The target is Glycine-rich domain-containing protein-like: MTMERPRVTAAALKARLDGAFFSGVVRHFVRTTGEEPAIVERQVLECLRYLYLISRYPEPLAGLFLPVEQAIDEVWHYLILQTREYRELCEERLPGRFFIHHRSLPYEDYQEAQASREQAIEEALRWLPLYRDEFGPFDEGALPHWTMVRFLHERLGLSLEAIAALDAGNGAALSSVERAR

The starting minibinder is: MEEKEQRKILRKFIDDVLELKGLSKEDRRKGIKELFESFVAEYKKNGLTFYSDDDKENIYIIVSILVNRADENQ

Co-folded model of the target and the binder:
């Protein structure tokens, strides 16, 4: 018996937040940052995708690595300050049904930089196929918000399509570097 | 023009590392290190610079992880 789970649409994720709550978060960041509403909506969506993955895959993603850039982390901090709504999101609306604590890493824990760096990179790479499986491939809107995707695309020249294929054929993805541009 | 040369050097590095598939884990590790040193030297020879020392090290680590995964998926 083969069961293919449908991808979680942006609409389905937004629905996990109360519609008024989602709109309120978007308005907050539009007002405070001056960003275009569509850009802010995408930032909130990417934050929800991040939280969804933690909730869905707590053991595979139990590392210390923060896979998202500052704009998404700021959305997350703001959601945490909405204490009742955030608790409801984590414990009742996300699939894991547990409170997601903010992951802070004390600076001193980087003293084993070489081993820590390798583990952080492995952890970051773990997120990529999980994101793809749940939401589809990273696109231009997601690119600036996911640290490893940004690095692979900008520094290694991988296309977004190649990045989406990494788990199943890393050699093939590396071989497509010249075709990315 | 720099982007084209950068991509050629990167592609050669990646191709050379991929030829290490099938070696023991230790021999693959040693080969990747040697190839990376050659890659860095070729970068300098062509007047290219890395964004930072961290960026350079991250490239090494990422390529190593990706090659090891490709070998496991054969």
């Amino acid at each position: 018996m083969t069961m293919e789970r449908p991808r979680v649409t942006a609409a389905a994720l937004k629905a996990r937040l109360d519609g008024a709550f989602f709109s309120g978060v978007v308005r907050h960041f539009v007002r405070t940052t001056g960003e275009e509403p569509a850009i802010v909506e995408r930032q909130v969506l990417e934050c929800l995708r991040y939280l969804y993955l933690i909730s869905r895959y707590p053991e595979p993603l139990a590392g210390l690595f923060l896979p998202v850039e500052q704009a998404i982390d700021e959305v997350w901090h703001y959601l945490i300050l909405q204490t009742r709504e955030y608790r409801e999101l984590c414990e009742e609306r996300l699939p894991g049904r547990f409170f997601i604590h903010h992951r802070s890493l004390p600076y001193e824990d980087y003293q084993e930089a070489q081993a820590s760096r390798e583990q952080a990179i492995e952890e970051a790479l773990r997120w990529l196929p999980l994101y793809r499986d749940e939401f589809g491939p990273f696109d231009e809107g997601a690119l600036p918000h996911w640290t490893m995707v940004r690095f692979l695309h900008e520094r290694l020249g991988l296309s977004l399509e190649a990045i989406a294929a990494l788990d199943a054929g890393n050699g093939a993805a590396l071989s497509s570097v010249e075709r990315a541009r | 023009m720099e982007e084209k040369e950068q991509r050629k050097i990167l592609r050669k590095f990646i191709d050379d590392v991929l030829e290490l598939k099938g070696l023991s884990k230790e021999d693959r590790r040693k080969g990747i290190k040697e190839l990376f040193e050659s890659f860095v030297a070729e970068y300098k020879k062509n007047g290219l610079t890395f964004y930072s020392d961290d960026d350079k090290e991250n490239i090494y680590i990422i390529v190593s992880i990706l090659v090891n995964r490709a070998d496991e998926n054969q």

Nothing here is measured; all structures and effects on binding are a model's predictions.

In the binder's first helix, Arg7 hydrogen-bonds to the target's Val177 backbone and lies against the like-charged Arg181. True or false: R7K leaves predicted binding about the same? True. Lys7 only grazes the target's Glu178, so losing a bond may offset relieving a repulsion. The starting design remains the reference, the best so far, on which each round builds.

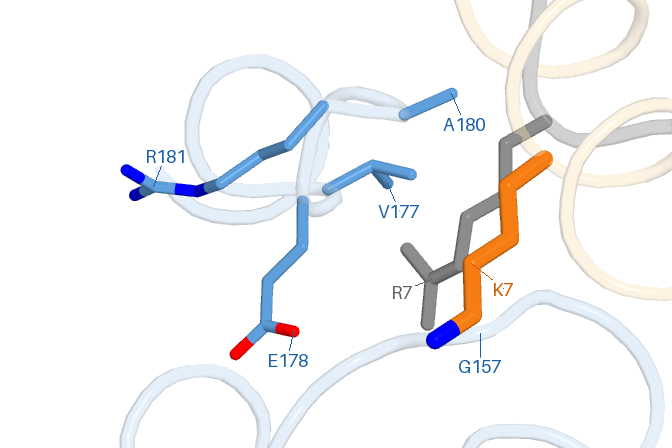
R7K near the target's Val177, Glu178 and Arg181, with the old side chain gray, the new one orange and target residues blue. Dashes in these pictures mark polar contacts in a single prediction; a bond that most other predictions lack is treated as absent in the text.

Further along that helix, Leu10 rests on the target's Leu156. Is L10I a good idea or a bad one? A good one: predicted affinity rises sharply, and this becomes the reference. Ile10 still meets Leu156. Elsewhere, binder Gln6 and Tyr43 gain hydrogen bonds to target Arg155, and binder Arg69 a salt bridge to Glu122, although contacts with the target's Phe151 and Asn170 are lost. Isoleucine's different branching may seat the helices more favorably.

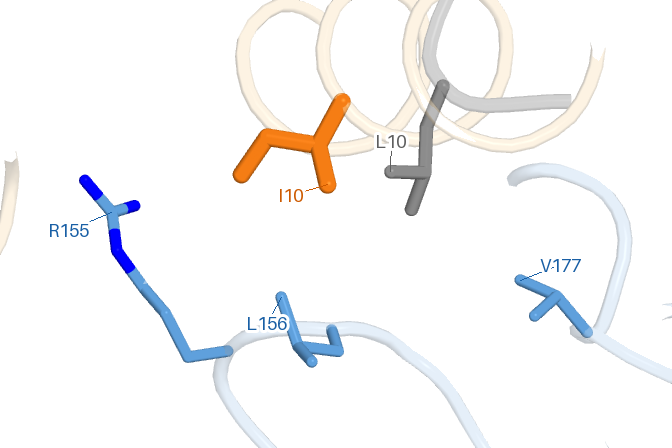
L10I beside the target's Arg155 and Leu156.

Also in the first helix, Arg11 sits near the target's Arg179, while Leu18 leans on its Leu174 and Ser175. Do R11Q and L18A leave binding better or worse than the reference? Far worse, the model predicts. Gln11 finds no stable partner, Ala18 keeps only Leu174, and the binder shifts, losing both new hydrogen bonds to Arg155. Reduced hydrophobic cover may contribute, but the substitutions cannot be separated.

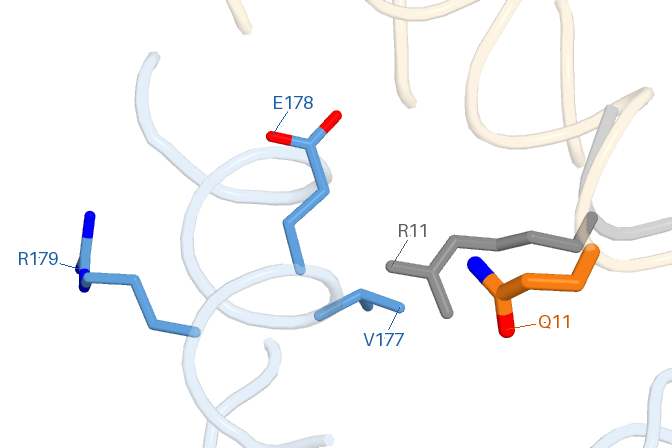
R11Q near the target's Glu178 and Arg179.

Would the binder hold better or worse after L18P alone, replacing the leucine that meets the target's Leu174 and Ser175? Much worse, by prediction. Pro18 makes no lasting contact, and the same hydrogen bonds to Arg155 disappear. Proline probably distorts the helix as well as removing leucine's packing.

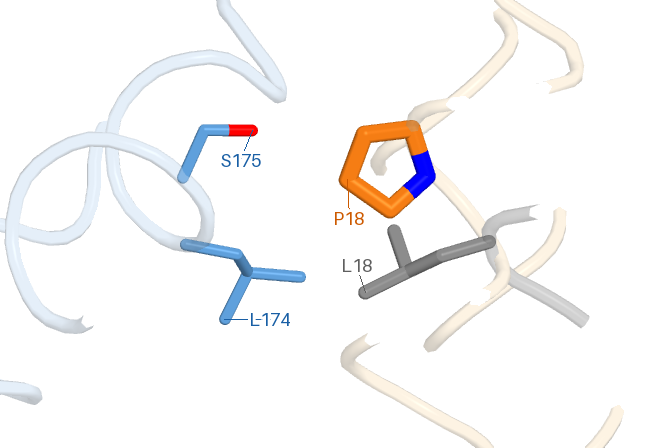
L18P beside the target's Leu174 and Ser175.

Now L18E replaces that leucine, while E57I replaces a third-helix glutamate salt-bridged to the target's Arg117. Is it true that this variant and the reference bind about equally? No, its predicted binding is far weaker. Glu18 still touches Leu174 and Ile57 touches Arg117, but the salt bridge and those Arg155 hydrogen bonds are gone. A charge likely suits Leu174 poorly, though either substitution could be responsible.

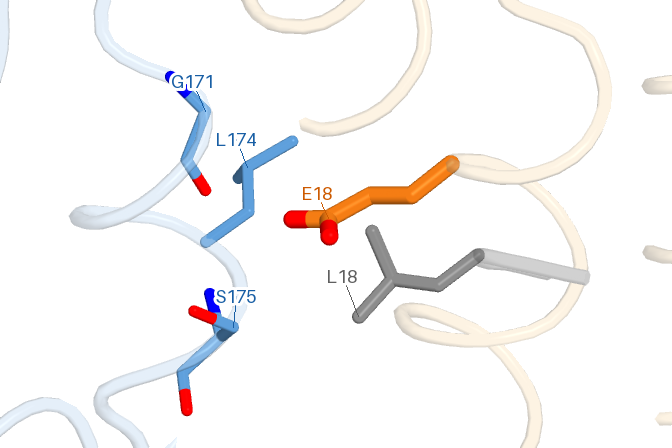
L18E near the target's Gly171, Leu174 and Ser175.

The binder's second-helix Tyr43 hydrogen-bonds to the target's Arg155, and its third-helix Val63 brushes Leu156. Y43E with V63R: good or bad for binding? Bad; predicted binding drops steeply, and the model cannot place the binder reliably. A long, charged arginine may fit badly near Leu156, but there are no dependable contacts to confirm this.

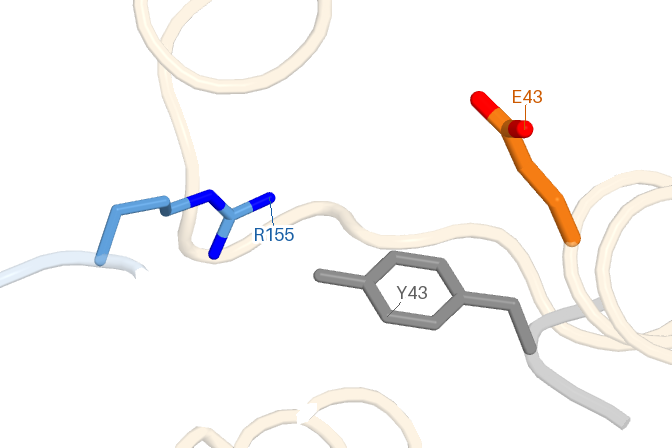
Y43E near the target's Arg155, with the variant overlaid on the earlier design's pose.

In the third helix, Ile61 contacts the target's Glu118 and Ile121, and Ile65 its Ile121, Glu122 and Leu125. Do I61Q and I65F make a stronger or weaker binder than the reference? Weaker, as modelled. Gln61 keeps Ile121 but loses Glu118, while Phe65 keeps Glu122 and Leu125 but loses Ile121. The paired isoleucines seem to fit this target helix more closely.

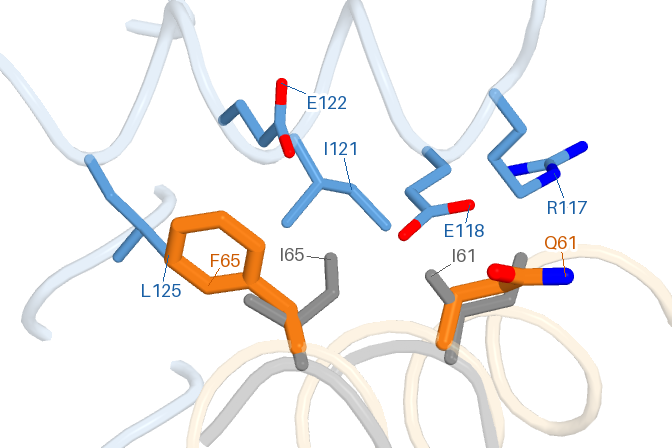
I61Q and I65F against the target's Glu118, Ile121, Glu122 and Leu125.

Nearby, the binder's Val67 only skims the target's Leu174. Would binding be better or worse after V67Y? Neither; it is expected to be similar, and the reference stands. Tyr67 also just skims Leu174, suggesting that the ring adds little useful surface. Binder Ile62 gains contact with target Leu156, while Ile65 loses Leu125.

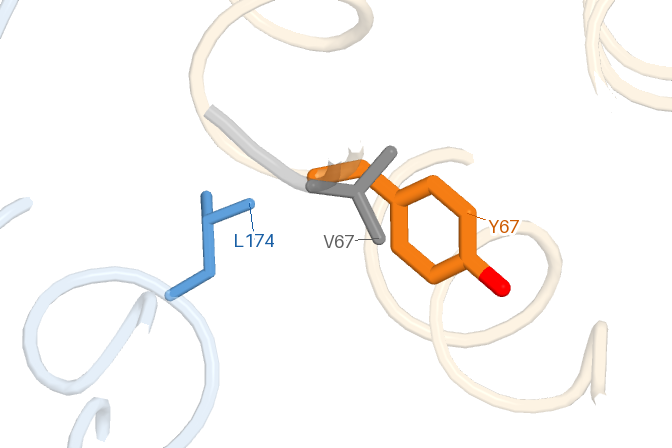
V67Y beside the target's Leu174.

On the same helix, Ile59 nestles against the target's Phe151 and Leu156, and Ala70 grazes its Gly169 and Gly171. True or false: I59R with A70E binds about as well as the reference? False; predicted binding is far worse, with no convincing bound arrangement. Putting a charge into a hydrophobic patch is a plausible cause, although A70E may share the blame.

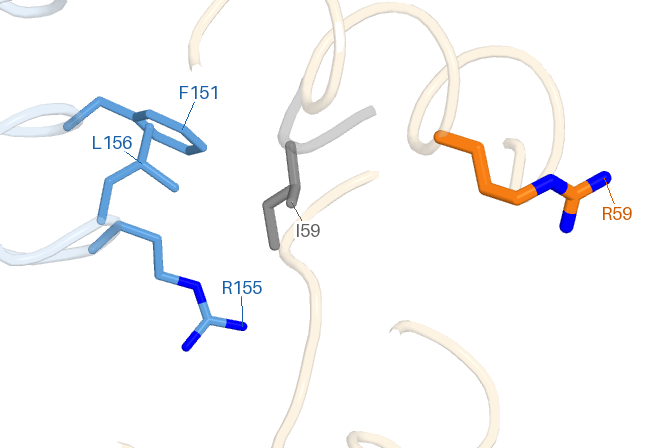
I59R near the target's Phe151, Arg155 and Leu156, with the variant overlaid on the earlier design's pose.

Back at the binder's Val67, with its faint touch on the target's Leu174, is V67L a good idea or a bad one? A bad one: computed affinity falls sharply. Leu67 touches Leu174 just as faintly, and binder Asn73 loses target Gly169. The contacts do not explain so large a drop, and neither does size alone, since tyrosine is tolerated.

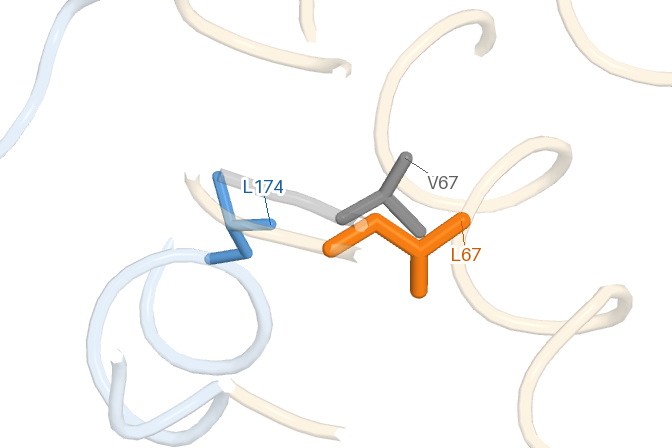
V67L beside the target's Leu174.

The binder's first-helix Lys4 has no regular partner on the target, whereas its third-helix Asp55 forms a salt bridge with Arg155. Do K4Q and D55Q leave binding better or worse? Far worse, in the prediction, and the binder's placement becomes uncertain. Neutralizing Asp55 is the likelier cause, though this round does not isolate it.

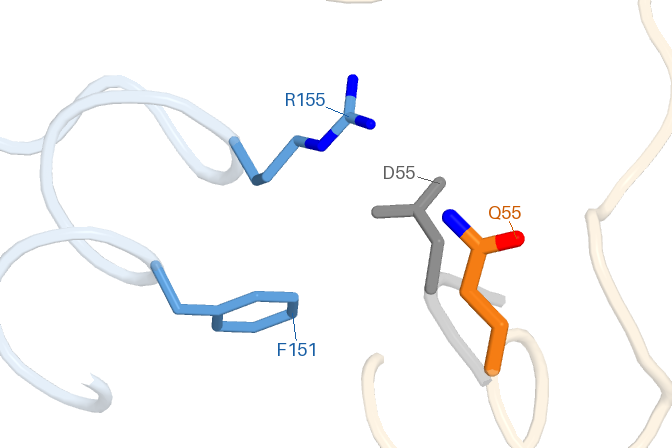
D55Q near the target's Phe151 and Arg155.

Phe50, in a binder loop, lightly touches the target's Arg155. Would binding improve or decline after F50Q? It is predicted to decline. The loop gains backbone-mediated hydrogen bonds to Arg155 at Gln50 and Tyr51, but those from binder Gln6 and Tyr43 vanish, as does Asn73's contact with Gly169. The exchange is apparently a poor one.

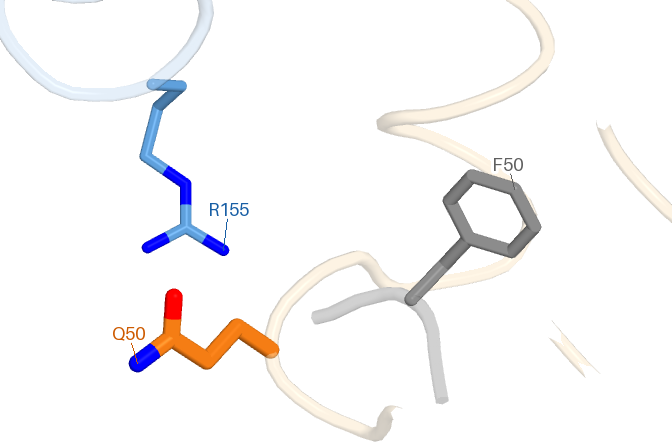
F50Q near the target's Arg155, with the old binder overlaid on the new pose.

In the third helix, Ile62 lies against the target's Ile121, Met148 and Phe151, while Ala70 scarcely reaches its Gly169 and Gly171. Is it true that I62T with A70I roughly matches the reference? No, it is predicted to bind better, and it becomes the new reference. Thr62 meets the target's Phe151 and Leu156, and Ile70 covers its Asn170, Gly171 and Leu174. The larger side chain at 70 may fill unused space, but the credit belongs to the pair.

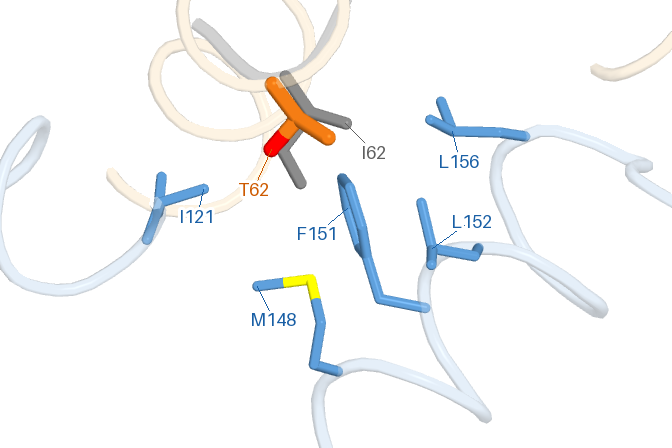
I62T among the target's Ile121, Met148, Phe151 and Leu156.

What about D55E, which lengthens the binder aspartate paired with the target's Arg155: good or bad? Bad; modelled binding drops. Glu55 keeps the salt bridge and even adds packing against Arg155, so the contacts offer no clear explanation. Perhaps the longer, more flexible side chain costs more to hold in place.

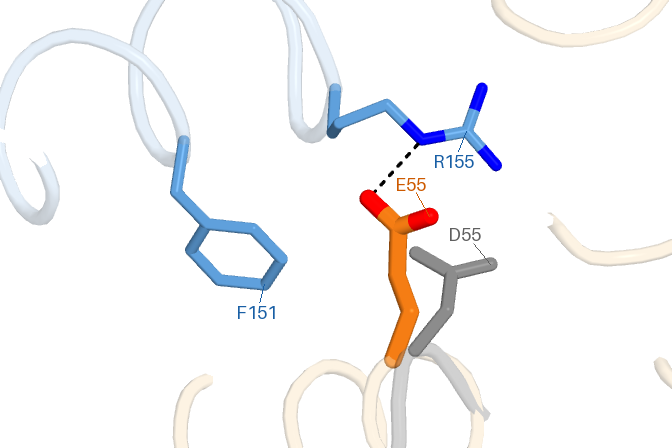
D55E near the target's Phe151 and Arg155.

The binder's Arg7 now hydrogen-bonds to the target's Glu154 backbone, and Asn73, at the end of the third helix, rests on target Gly169. Do R7I and N73A leave binding better or worse? Neither; predicted binding looks about equal, and the reference stays. Both new residues make only glancing contacts, suggesting that these peripheral interactions matter little.

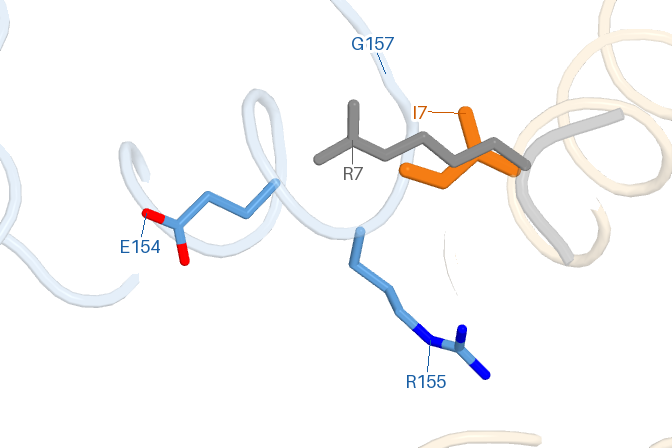
R7I near the target's Glu154, Arg155 and Gly157.

Asn58, in the binder's third helix, hydrogen-bonds to the target's Arg117 and touches its Phe151. Would binding be better or worse after N58D? Similar, the model says, so the substitution is not kept. Asp58 forms a salt bridge with Arg117 and contacts Ile121 and Phe151. The cost of partly burying a charge may cancel the gain.

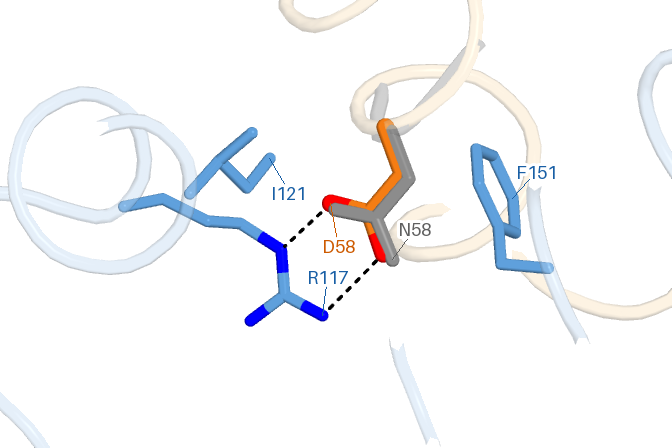
N58D among the target's Arg117, Ile121 and Phe151.

True or false: N58W, replacing that same asparagine beside the target's Arg117 and Phe151, binds about as well as the reference? True, by prediction, and the reference is unchanged. Trp58 spreads over the target's Ile121, Thr147, Met148 and Phe151, while binder Glu57 gains a salt bridge to Arg117. These gains may merely balance the lost hydrogen bond.

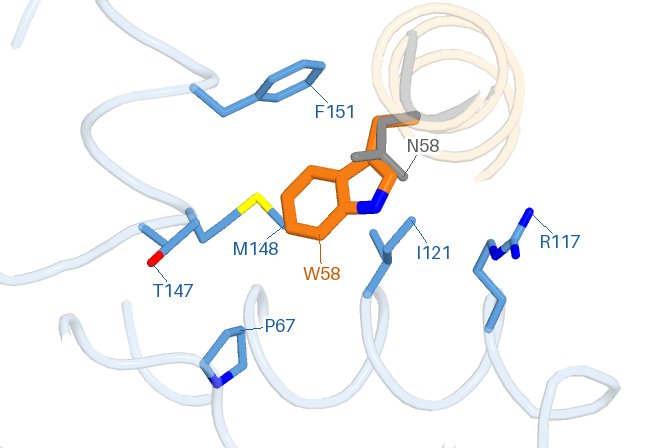
N58W among the target's Ile121, Thr147, Met148 and Phe151.

R7A removes the binder arginine bonded to the target's Glu154, and N58D replaces the asparagine bonded to its Arg117. Is the combination good or bad? Neither, really; predicted binding holds steady, and the reference stays. Ala7 has no persistent contact, and Asp58 repeats its salt bridge and packing. Since N58D alone is neutral, Arg7 appears dispensable.

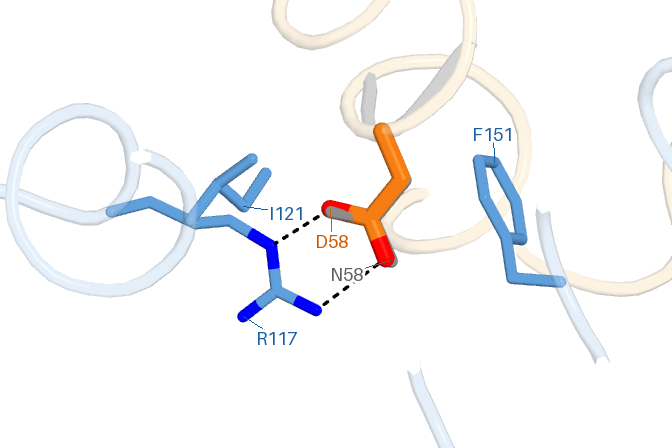
N58D beside the target's Arg117, Ile121 and Phe151.

The best design overall carries L10I, I62T and A70I, and is predicted to bind far better than the start: MEEKEQRKIIRKFIDDVLELKGLSKEDRRKGIKELFESFVAEYKKNGLTFYSDDDKENIYITVSILVNRIDENQ

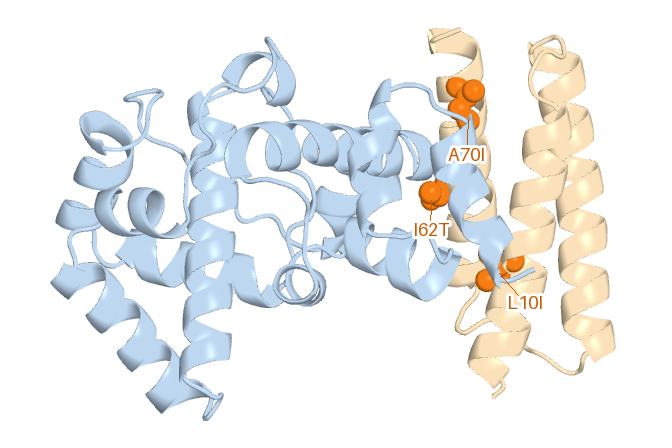
The final complex, with the target pale blue, the binder pale orange and the side chains that differ from the start as orange spheres.

So what does this target want? The predictions favor a largely hydrophobic binder face: Ile10, Ile59 and Thr62 around the target's Phe151 and Leu156; Ile61 and Ile65 along its Ile121 and Leu125; and Leu18, Leu66 and Ile70 around its Leu174. They also favor polar partners at the rim, with the binder's Gln6, Tyr43 and short, acidic Asp55 holding target Arg155, Asp54 pairing with Arg117, and Arg69 with Glu122.

Binder positions 7 and 58 accept quite different side chains. The predictions argue against proline at 18, glutamine at 50, glutamate at 55 and leucine at 67. Less certainly, because the evidence comes from paired substitutions, they also disfavor charges at 18, 59 or 63, beside the target's hydrophobic patches.